# Reading a minibinder interface on a DUF1488 protein

The target is a DUF1488 domain-containing protein from Pseudomonadota, possibly a single domain of it: MMAGTKLLLETLRLADGGRVVCEVSAPDGSRAVSVIEASFFEEFIGGPKAEMTPQRQSRIVRENMGYLESEAERLWRQGARELVIR

The starting design is a 65-residue minibinder: SEIERRAEYMIRFIRHLLETGKLDEEGSRAARILLDKLERIARGEPPPPDLEELKRAYREAAARS

This is the structural model for those sequences.
Amino acid sequence: MMAGTKLLLETLRLADGGRVVCEVSAPDGSRAVSVIEASFFEEFIGGPKAEMTPQRQSRIVRENMGYLESEAERLWRQGARELVIR
Amino acid sequence: SEIERRAEYMIRFIRHLLETGKLDEEGSRAARILLDKLERIARGEPPPPDLEELKRAYREAAARS
């Protein structure tokens, strides 16, 4: 529970271009920024664009935390410190 | 290329779902069919004409899981 990369959902916010920004706690205890690009929501989840509301994006992030944390950790271990998840 | 890179992202997502047991049998079958096509795209093959239909079938099956 304390050893991996964790999404800090209280920091979740919308950004331009349909992106979602959320801070993560990295394995070394430091904070990094994850940017979840619009393509994640559009390609993987899909559905009517009118229904891609901020509330739905937040729900999608919570429902897919395991995947997003795994991707953030992979990027962090590769040396990235701005963790762009597409 | 951009299309190859986007395929690689979806490949990792679908593999994650398959490995973590998030999909029922129907969802897993649809996911594996789509995964095969995405892996070909990632290797440089042109997207098949049925790609969007396969994506829809996968999303519908996954939603029922």

The target's site includes the aromatic residues Phe40, Phe44 and Tyr67, the acidic Glu42, Glu43 and Glu71, and the basic Arg74 and Arg86. It is mostly helical, with Gly46 and Arg86 in loops. The binder faces it with helices 1 and 3.

All structures and binding effects described here are inferred by computation, not observed. Each variant is compared with the current lead, the best design up to that point.

## Arg59 to Ala

Binder Arg59, in helix 3, hydrogen-bonds to the backbone of target Glu43. What happens when it shrinks to a methyl group?

Prediction: The mutation is computed to be strongly unfavorable, leaving no reliable bound arrangement. Alanine probably lacks the reach and positive charge that suit this acidic stretch.

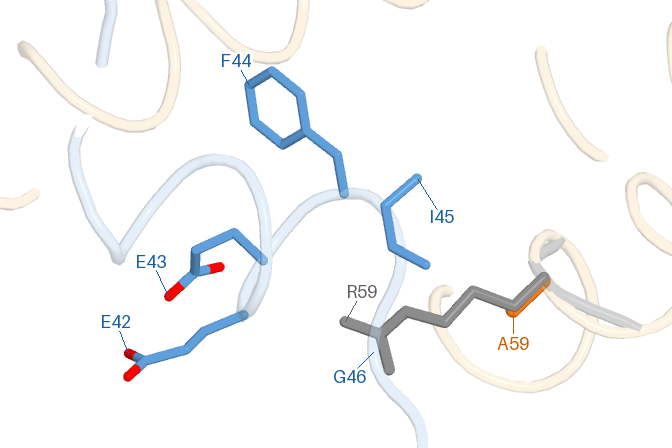
Arg59 to Ala, overlaid on the lead's pose near target Glu42 to Gly46, with the old side chain gray, the new one orange and target residues blue. Throughout, dashed lines are the polar contacts of just the one model drawn; the text follows the consensus of the predictions, so the two can differ.

## Arg12 to Pro

Binder Arg12, in helix 1, lies against target Glu71 and Arg74, forming a salt bridge with the former despite the latter's like charge. How does proline fare here?

Prediction: Proline is computed to be highly unfavorable, and the binder's placement becomes uncertain. It removes the salt bridge and, lacking a backbone NH, may also distort the helix.

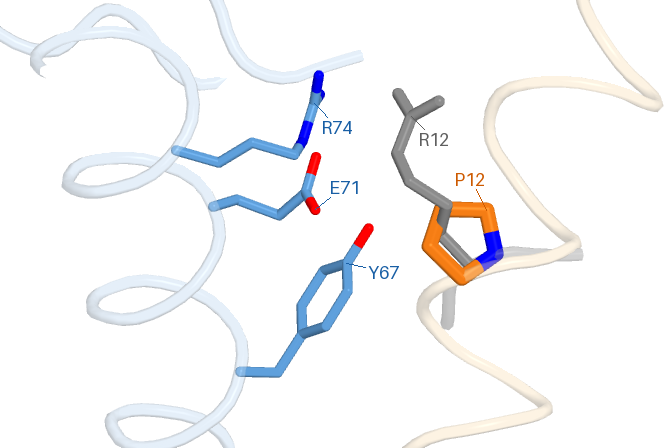
Arg12 to Pro, overlaid on the lead's pose beside target Tyr67, Glu71 and Arg74.

## Arg6 to Val

Binder Arg6, early in helix 1, forms a salt bridge with target Glu43. What does a small hydrophobic residue do in its place?

Prediction: The effect is computed to be very unfavorable, with no dependable docking. Beyond the particular ion pair, the cause may be lost positive charge or valine's poor fit in helices.

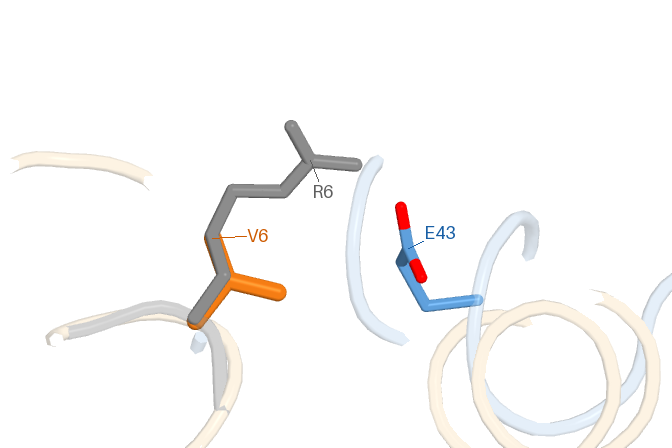
Arg6 to Val, overlaid on the lead's pose next to target Glu43.

## His16 to Val

Binder His16, in helix 1, rests against target Tyr67. How does valine compare with the imidazole ring?

Prediction: Valine is computed to be strongly unfavorable, and the model settles on no clear complex. A short, wholly nonpolar side chain probably replaces neither histidine's flat surface nor its hydrogen-bonding ability.

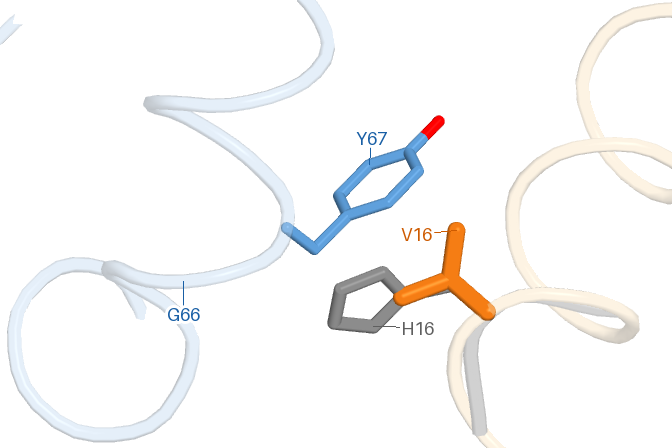
His16 to Val, overlaid on the lead's pose by target Gly66 and Tyr67.

## Tyr58 to Phe

Binder Tyr58, in helix 3, only grazes target Phe44. What follows from removing its hydroxyl?

Prediction: This mutation is computed to be favorable, and the variant becomes the current lead. Phe58 still just brushes Phe44, but contacts appear elsewhere: binder Met10 with target Glu43, binder His16 with target Gly66, and binder Arg59 with target Ile45. The benefit seems indirect, perhaps from a small change in how the helices sit.

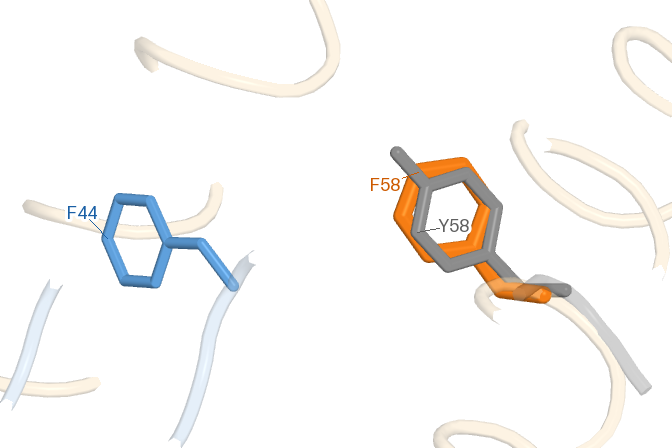
Tyr58 to Phe, shown with target Phe44.

## Arg59 to Glu

In the lead carrying Phe58, binder Arg59 bonds to the backbone of target Glu43 and leans on target Ile45. What if its charge is reversed?

Prediction: The reversal is computed to be severely unfavorable, with no trustworthy binding geometry. Glutamate cannot donate a hydrogen bond to a backbone carbonyl, and target Glu42 and Glu43 probably repel it.

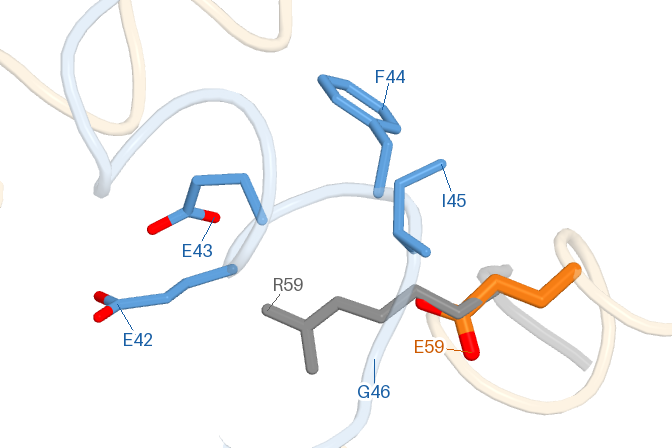
Arg59 to Glu, near target residues Glu42 to Gly46.

## Phe13 to Met

Binder Phe13, in helix 1, nestles among target Phe40, Phe44 and Tyr67. How does a flexible hydrophobic side chain serve there?

Prediction: Methionine is computed to be highly unfavorable, and the binder has no well-defined position. Hydrophobicity alone appears insufficient; this aromatic cluster probably favors a broad, rigid ring.

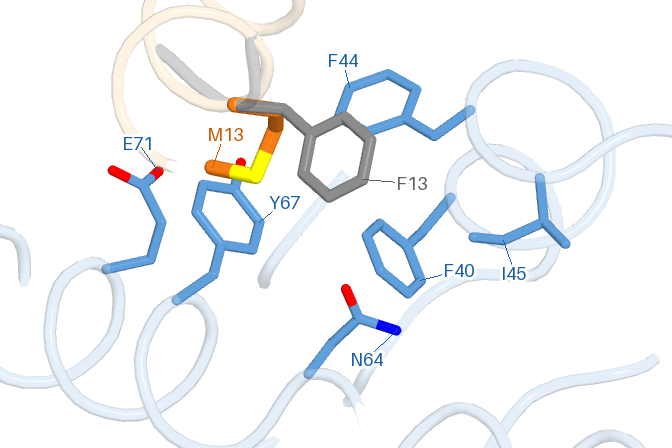
Phe13 to Met, overlaid on the lead's pose among target residues including Phe40, Phe44 and Tyr67.

## Lys55 to Leu

Binder Lys55, in helix 3, makes a salt bridge with target Glu43. What is the effect of an uncharged leucine?

Prediction: A large unfavorable effect is computed, and the docking is no longer reliable. Leucine suits helices, so the likelier cause is the loss of positive charge facing the target's acidic patch.

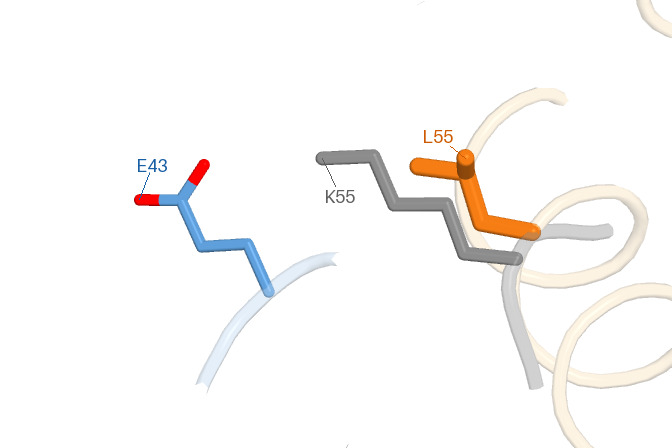
Lys55 to Leu, shown with target Glu43.

## Arg59 to Ile

Binder Arg59 still meets the target at the Glu43 backbone and at Ile45. Where does a branched hydrophobic residue leave the design?

Prediction: Isoleucine is computed to be unfavorable, though less so than alanine or glutamate. It touches target Gly46, giving up both the hydrogen bond and the Ile45 contact. Its nonpolar bulk may partly compensate for what arginine supplied.

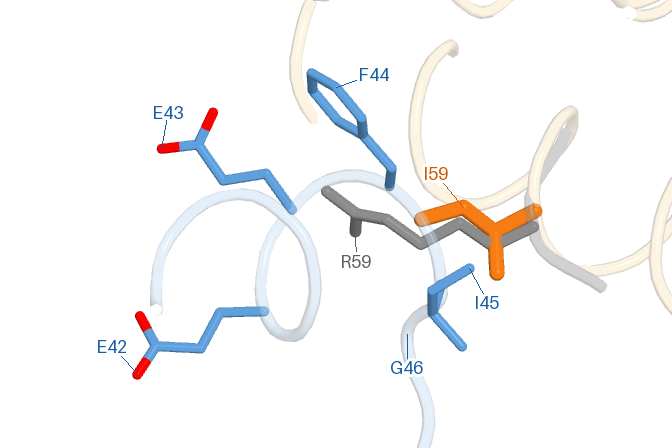
Arg59 to Ile, alongside target Glu42 to Gly46.

## His16 to Glu

In the current lead, binder His16 sits against target Gly66 and Tyr67 and hydrogen-bonds to the Tyr67 backbone. What does an acidic side chain make of this spot?

Prediction: Glutamate is computed to be very unfavorable, yielding no convincing complex. It loses the ring and probably the hydrogen bond, and its charge may clash with nearby target Glu71.

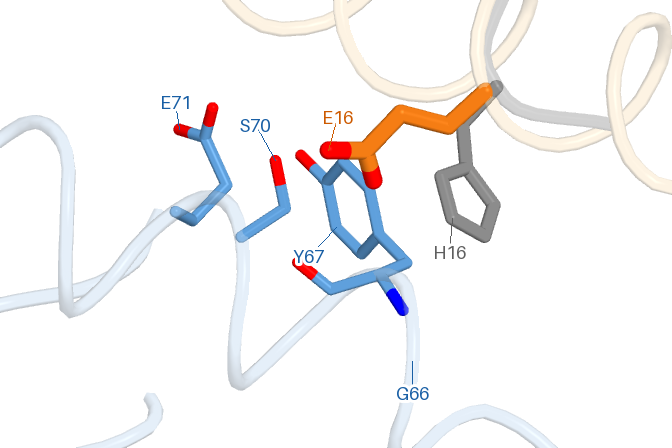
His16 to Glu, overlaid on the lead's pose near target Gly66, Tyr67, Ser70 and Glu71.

## Phe13 to Ala

The ring of binder Phe13 contacts target Phe40, Phe44 and Tyr67. How does the interface respond to alanine?

Prediction: Removing the ring is computed to be strongly unfavorable, and the bound arrangement becomes uncertain. Alanine presumably leaves a gap in the middle of the aromatic cluster.

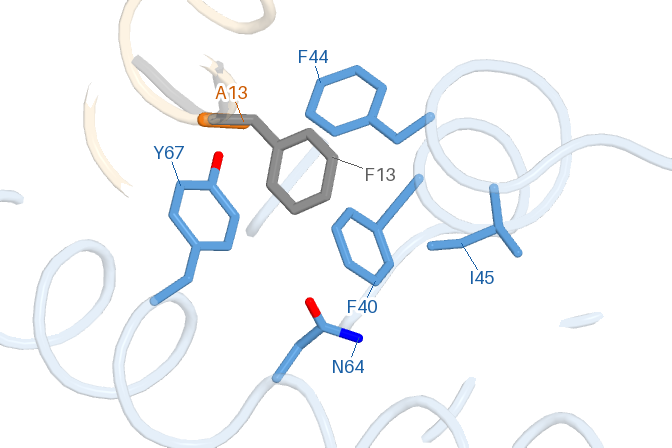
Phe13 to Ala, overlaid on the lead's pose amid target Phe40, Phe44, Ile45, Asn64 and Tyr67.

## Arg6 to Lys

In the current lead, binder Arg6 makes only glancing contact with target Ser39, Glu43 and Arg86. What changes with the other long, basic residue?

Prediction: The exchange is computed to be roughly neutral, so the lead keeps Arg6. Lys6 holds no persistent contact with the target. Taken with the valine result, this suggests that general charge or helix compatibility matters more here than a specific salt bridge.

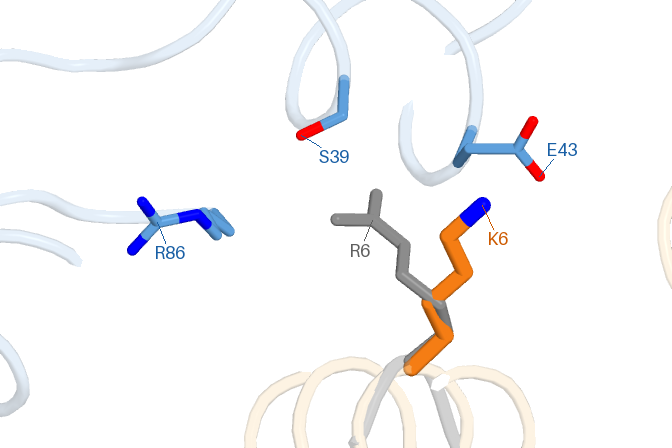
Arg6 to Lys, with target Ser39, Glu43 and Arg86.

## Met10 to Phe

Binder Met10, in helix 1, lies against target Glu43 and Phe44. What comes of putting an aromatic ring here?

Prediction: Phenylalanine is computed to be strongly favorable, and it joins Phe58 in the new lead. Phe10 contacts target Phe44 and no longer Glu43. A rigid ring probably matches Phe44 better than flexible methionine does, extending the aromatic packing around binder Phe13.

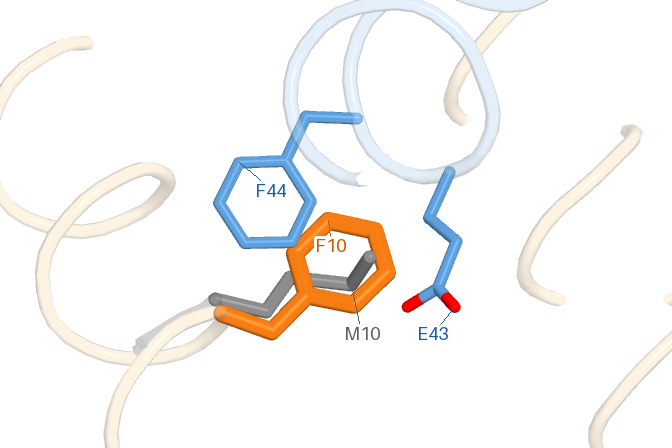
Met10 to Phe, beside target Glu43 and Phe44.

## Tyr9 to Ala

Binder Tyr9, in helix 1, leans on target Arg86. What happens when this ring is cut back to alanine?

Prediction: The mutation is computed to be favorable, and Ala9 is carried forward with Phe10 and Phe58. Ala9 only skims target Phe44, Tyr67 and Arg86. Meanwhile binder Glu2 gains a salt bridge with target Arg86, and binder Arg12 settles against target Glu71. Removing the ring may free Arg86 to pair with Glu2, and alanine may also steady the helix.

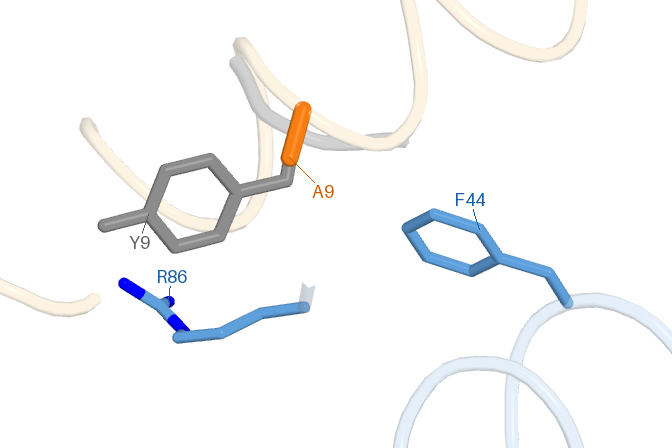
Tyr9 to Ala, with target Phe44 and Arg86.

## Arg59 to Tyr

Binder Arg59 now contacts target Phe44 and Ile45 while bonding to the Glu43 backbone. How does tyrosine, a large side chain with a hydrogen-bond donor, compare?

Prediction: Tyrosine is computed to be highly unfavorable. Yet Tyr59 keeps all those interactions and also reaches target Gly46, while the distant salt bridge between binder Glu2 and target Arg86 disappears. The local contacts do not explain the result; lost positive charge or a shift of the binder may contribute.

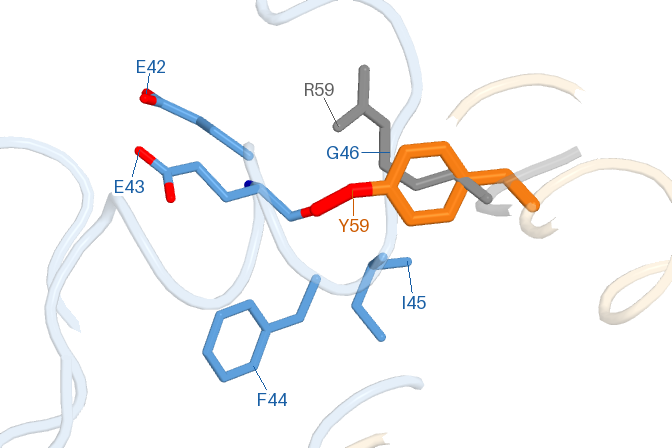
Arg59 to Tyr, next to target Glu42 to Gly46.

## Phe13 to Val

With Phe10 now nearby, binder Phe13 remains in contact with target Phe40, Phe44 and Tyr67. What does valine do in this setting?

Prediction: The computed effect is severely unfavorable, with no reliable placement of the binder. Valine is probably too small to span the cluster and, like methionine and alanine, offers no aromatic face.

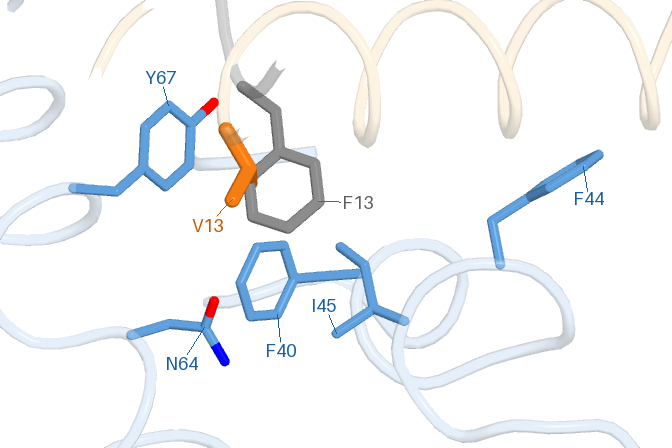
Phe13 to Val, among target Phe40, Phe44, Ile45, Asn64 and Tyr67.

## His16 to Thr

Binder His16 retains its contacts with target Gly66 and Tyr67, including the backbone hydrogen bond. How does a small polar residue fare?

Prediction: Threonine is computed to be unfavorable, though milder than valine or glutamate were in earlier leads. Thr16 still touches target Tyr67 but loses Gly66 and the hydrogen bond, while binder Phe13 picks up target Ile45. Threonine is probably too short to do histidine's job.

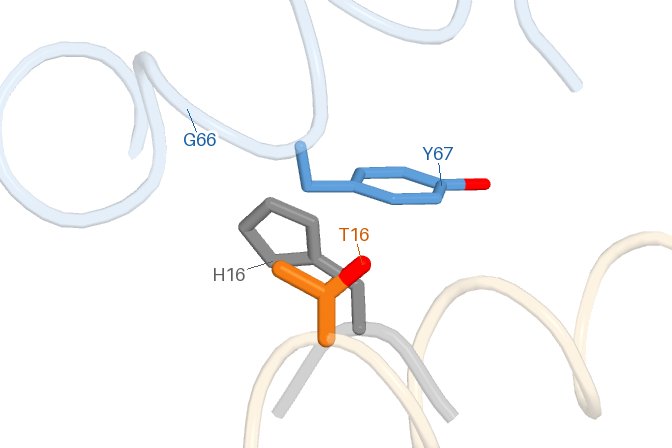
His16 to Thr, by target Gly66 and Tyr67.

## Arg12 to Glu

Binder Arg12 pairs with target Glu71 and lies close against target Arg74. What happens when its charge becomes opposite to that of Arg74 and the same as that of Glu71?

Prediction: Glutamate is computed to be strongly unfavorable, and no dependable complex emerges. Any attraction to Arg74 apparently fails to offset losing the Glu71 salt bridge and facing repulsion instead. Since glutamate suits helices, this points to charge more clearly than proline did.

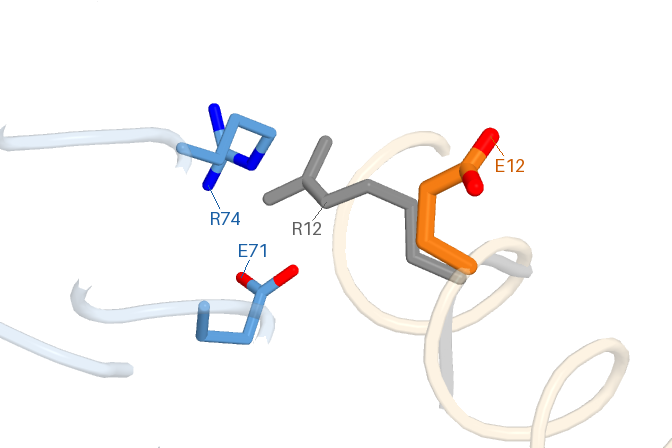
Arg12 to Glu, overlaid on the lead's pose with target Glu71 and Arg74.

## The final design and what the target wants

The best design overall combines Tyr9 to Ala, Met10 to Phe and Tyr58 to Phe: SEIERRAEAFIRFIRHLLETGKLDEEGSRAARILLDKLERIARGEPPPPDLEELKRAFREAAARS

It is computed to be far more favorable than the starting design, and its interface is predicted with confidence.

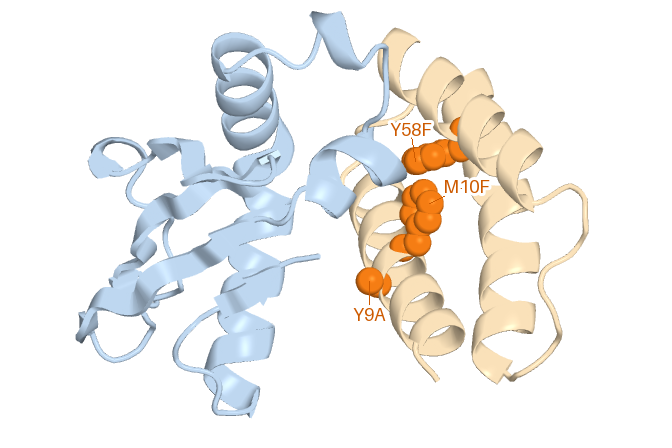
The whole final complex, with the target pale blue, the binder pale orange and the side chains that differ from the start as orange spheres.

The predictions favor an aromatic center: phenylalanine at binder position 13, against target Phe40, Phe44 and Tyr67, and another at position 10, against Phe44. Beside them, they favor histidine at binder position 16, which both packs against target Tyr67 and bonds to its backbone.

Around that center, they favor positive side chains facing the target's acidic residues. Binder Arg12 pairs with target Glu71, and binder Arg59 reaches the backbone of target Glu43. Arginine or lysine serves at binder position 6. Lysine is preferred to leucine at position 55, although its salt bridge is not among the final design's contacts.

At the margins, the predictions favor less bulk or polarity: alanine at binder position 9, where the change accompanies binder Glu2 pairing with target Arg86, and phenylalanine over tyrosine at position 58.

They argue against nonaromatic residues at binder position 13, glutamate at 12, 16 or 59, proline at 12, and short branched residues at 6 or 16. They also warn against trading Arg59 for an uncharged residue, even one that makes more contacts.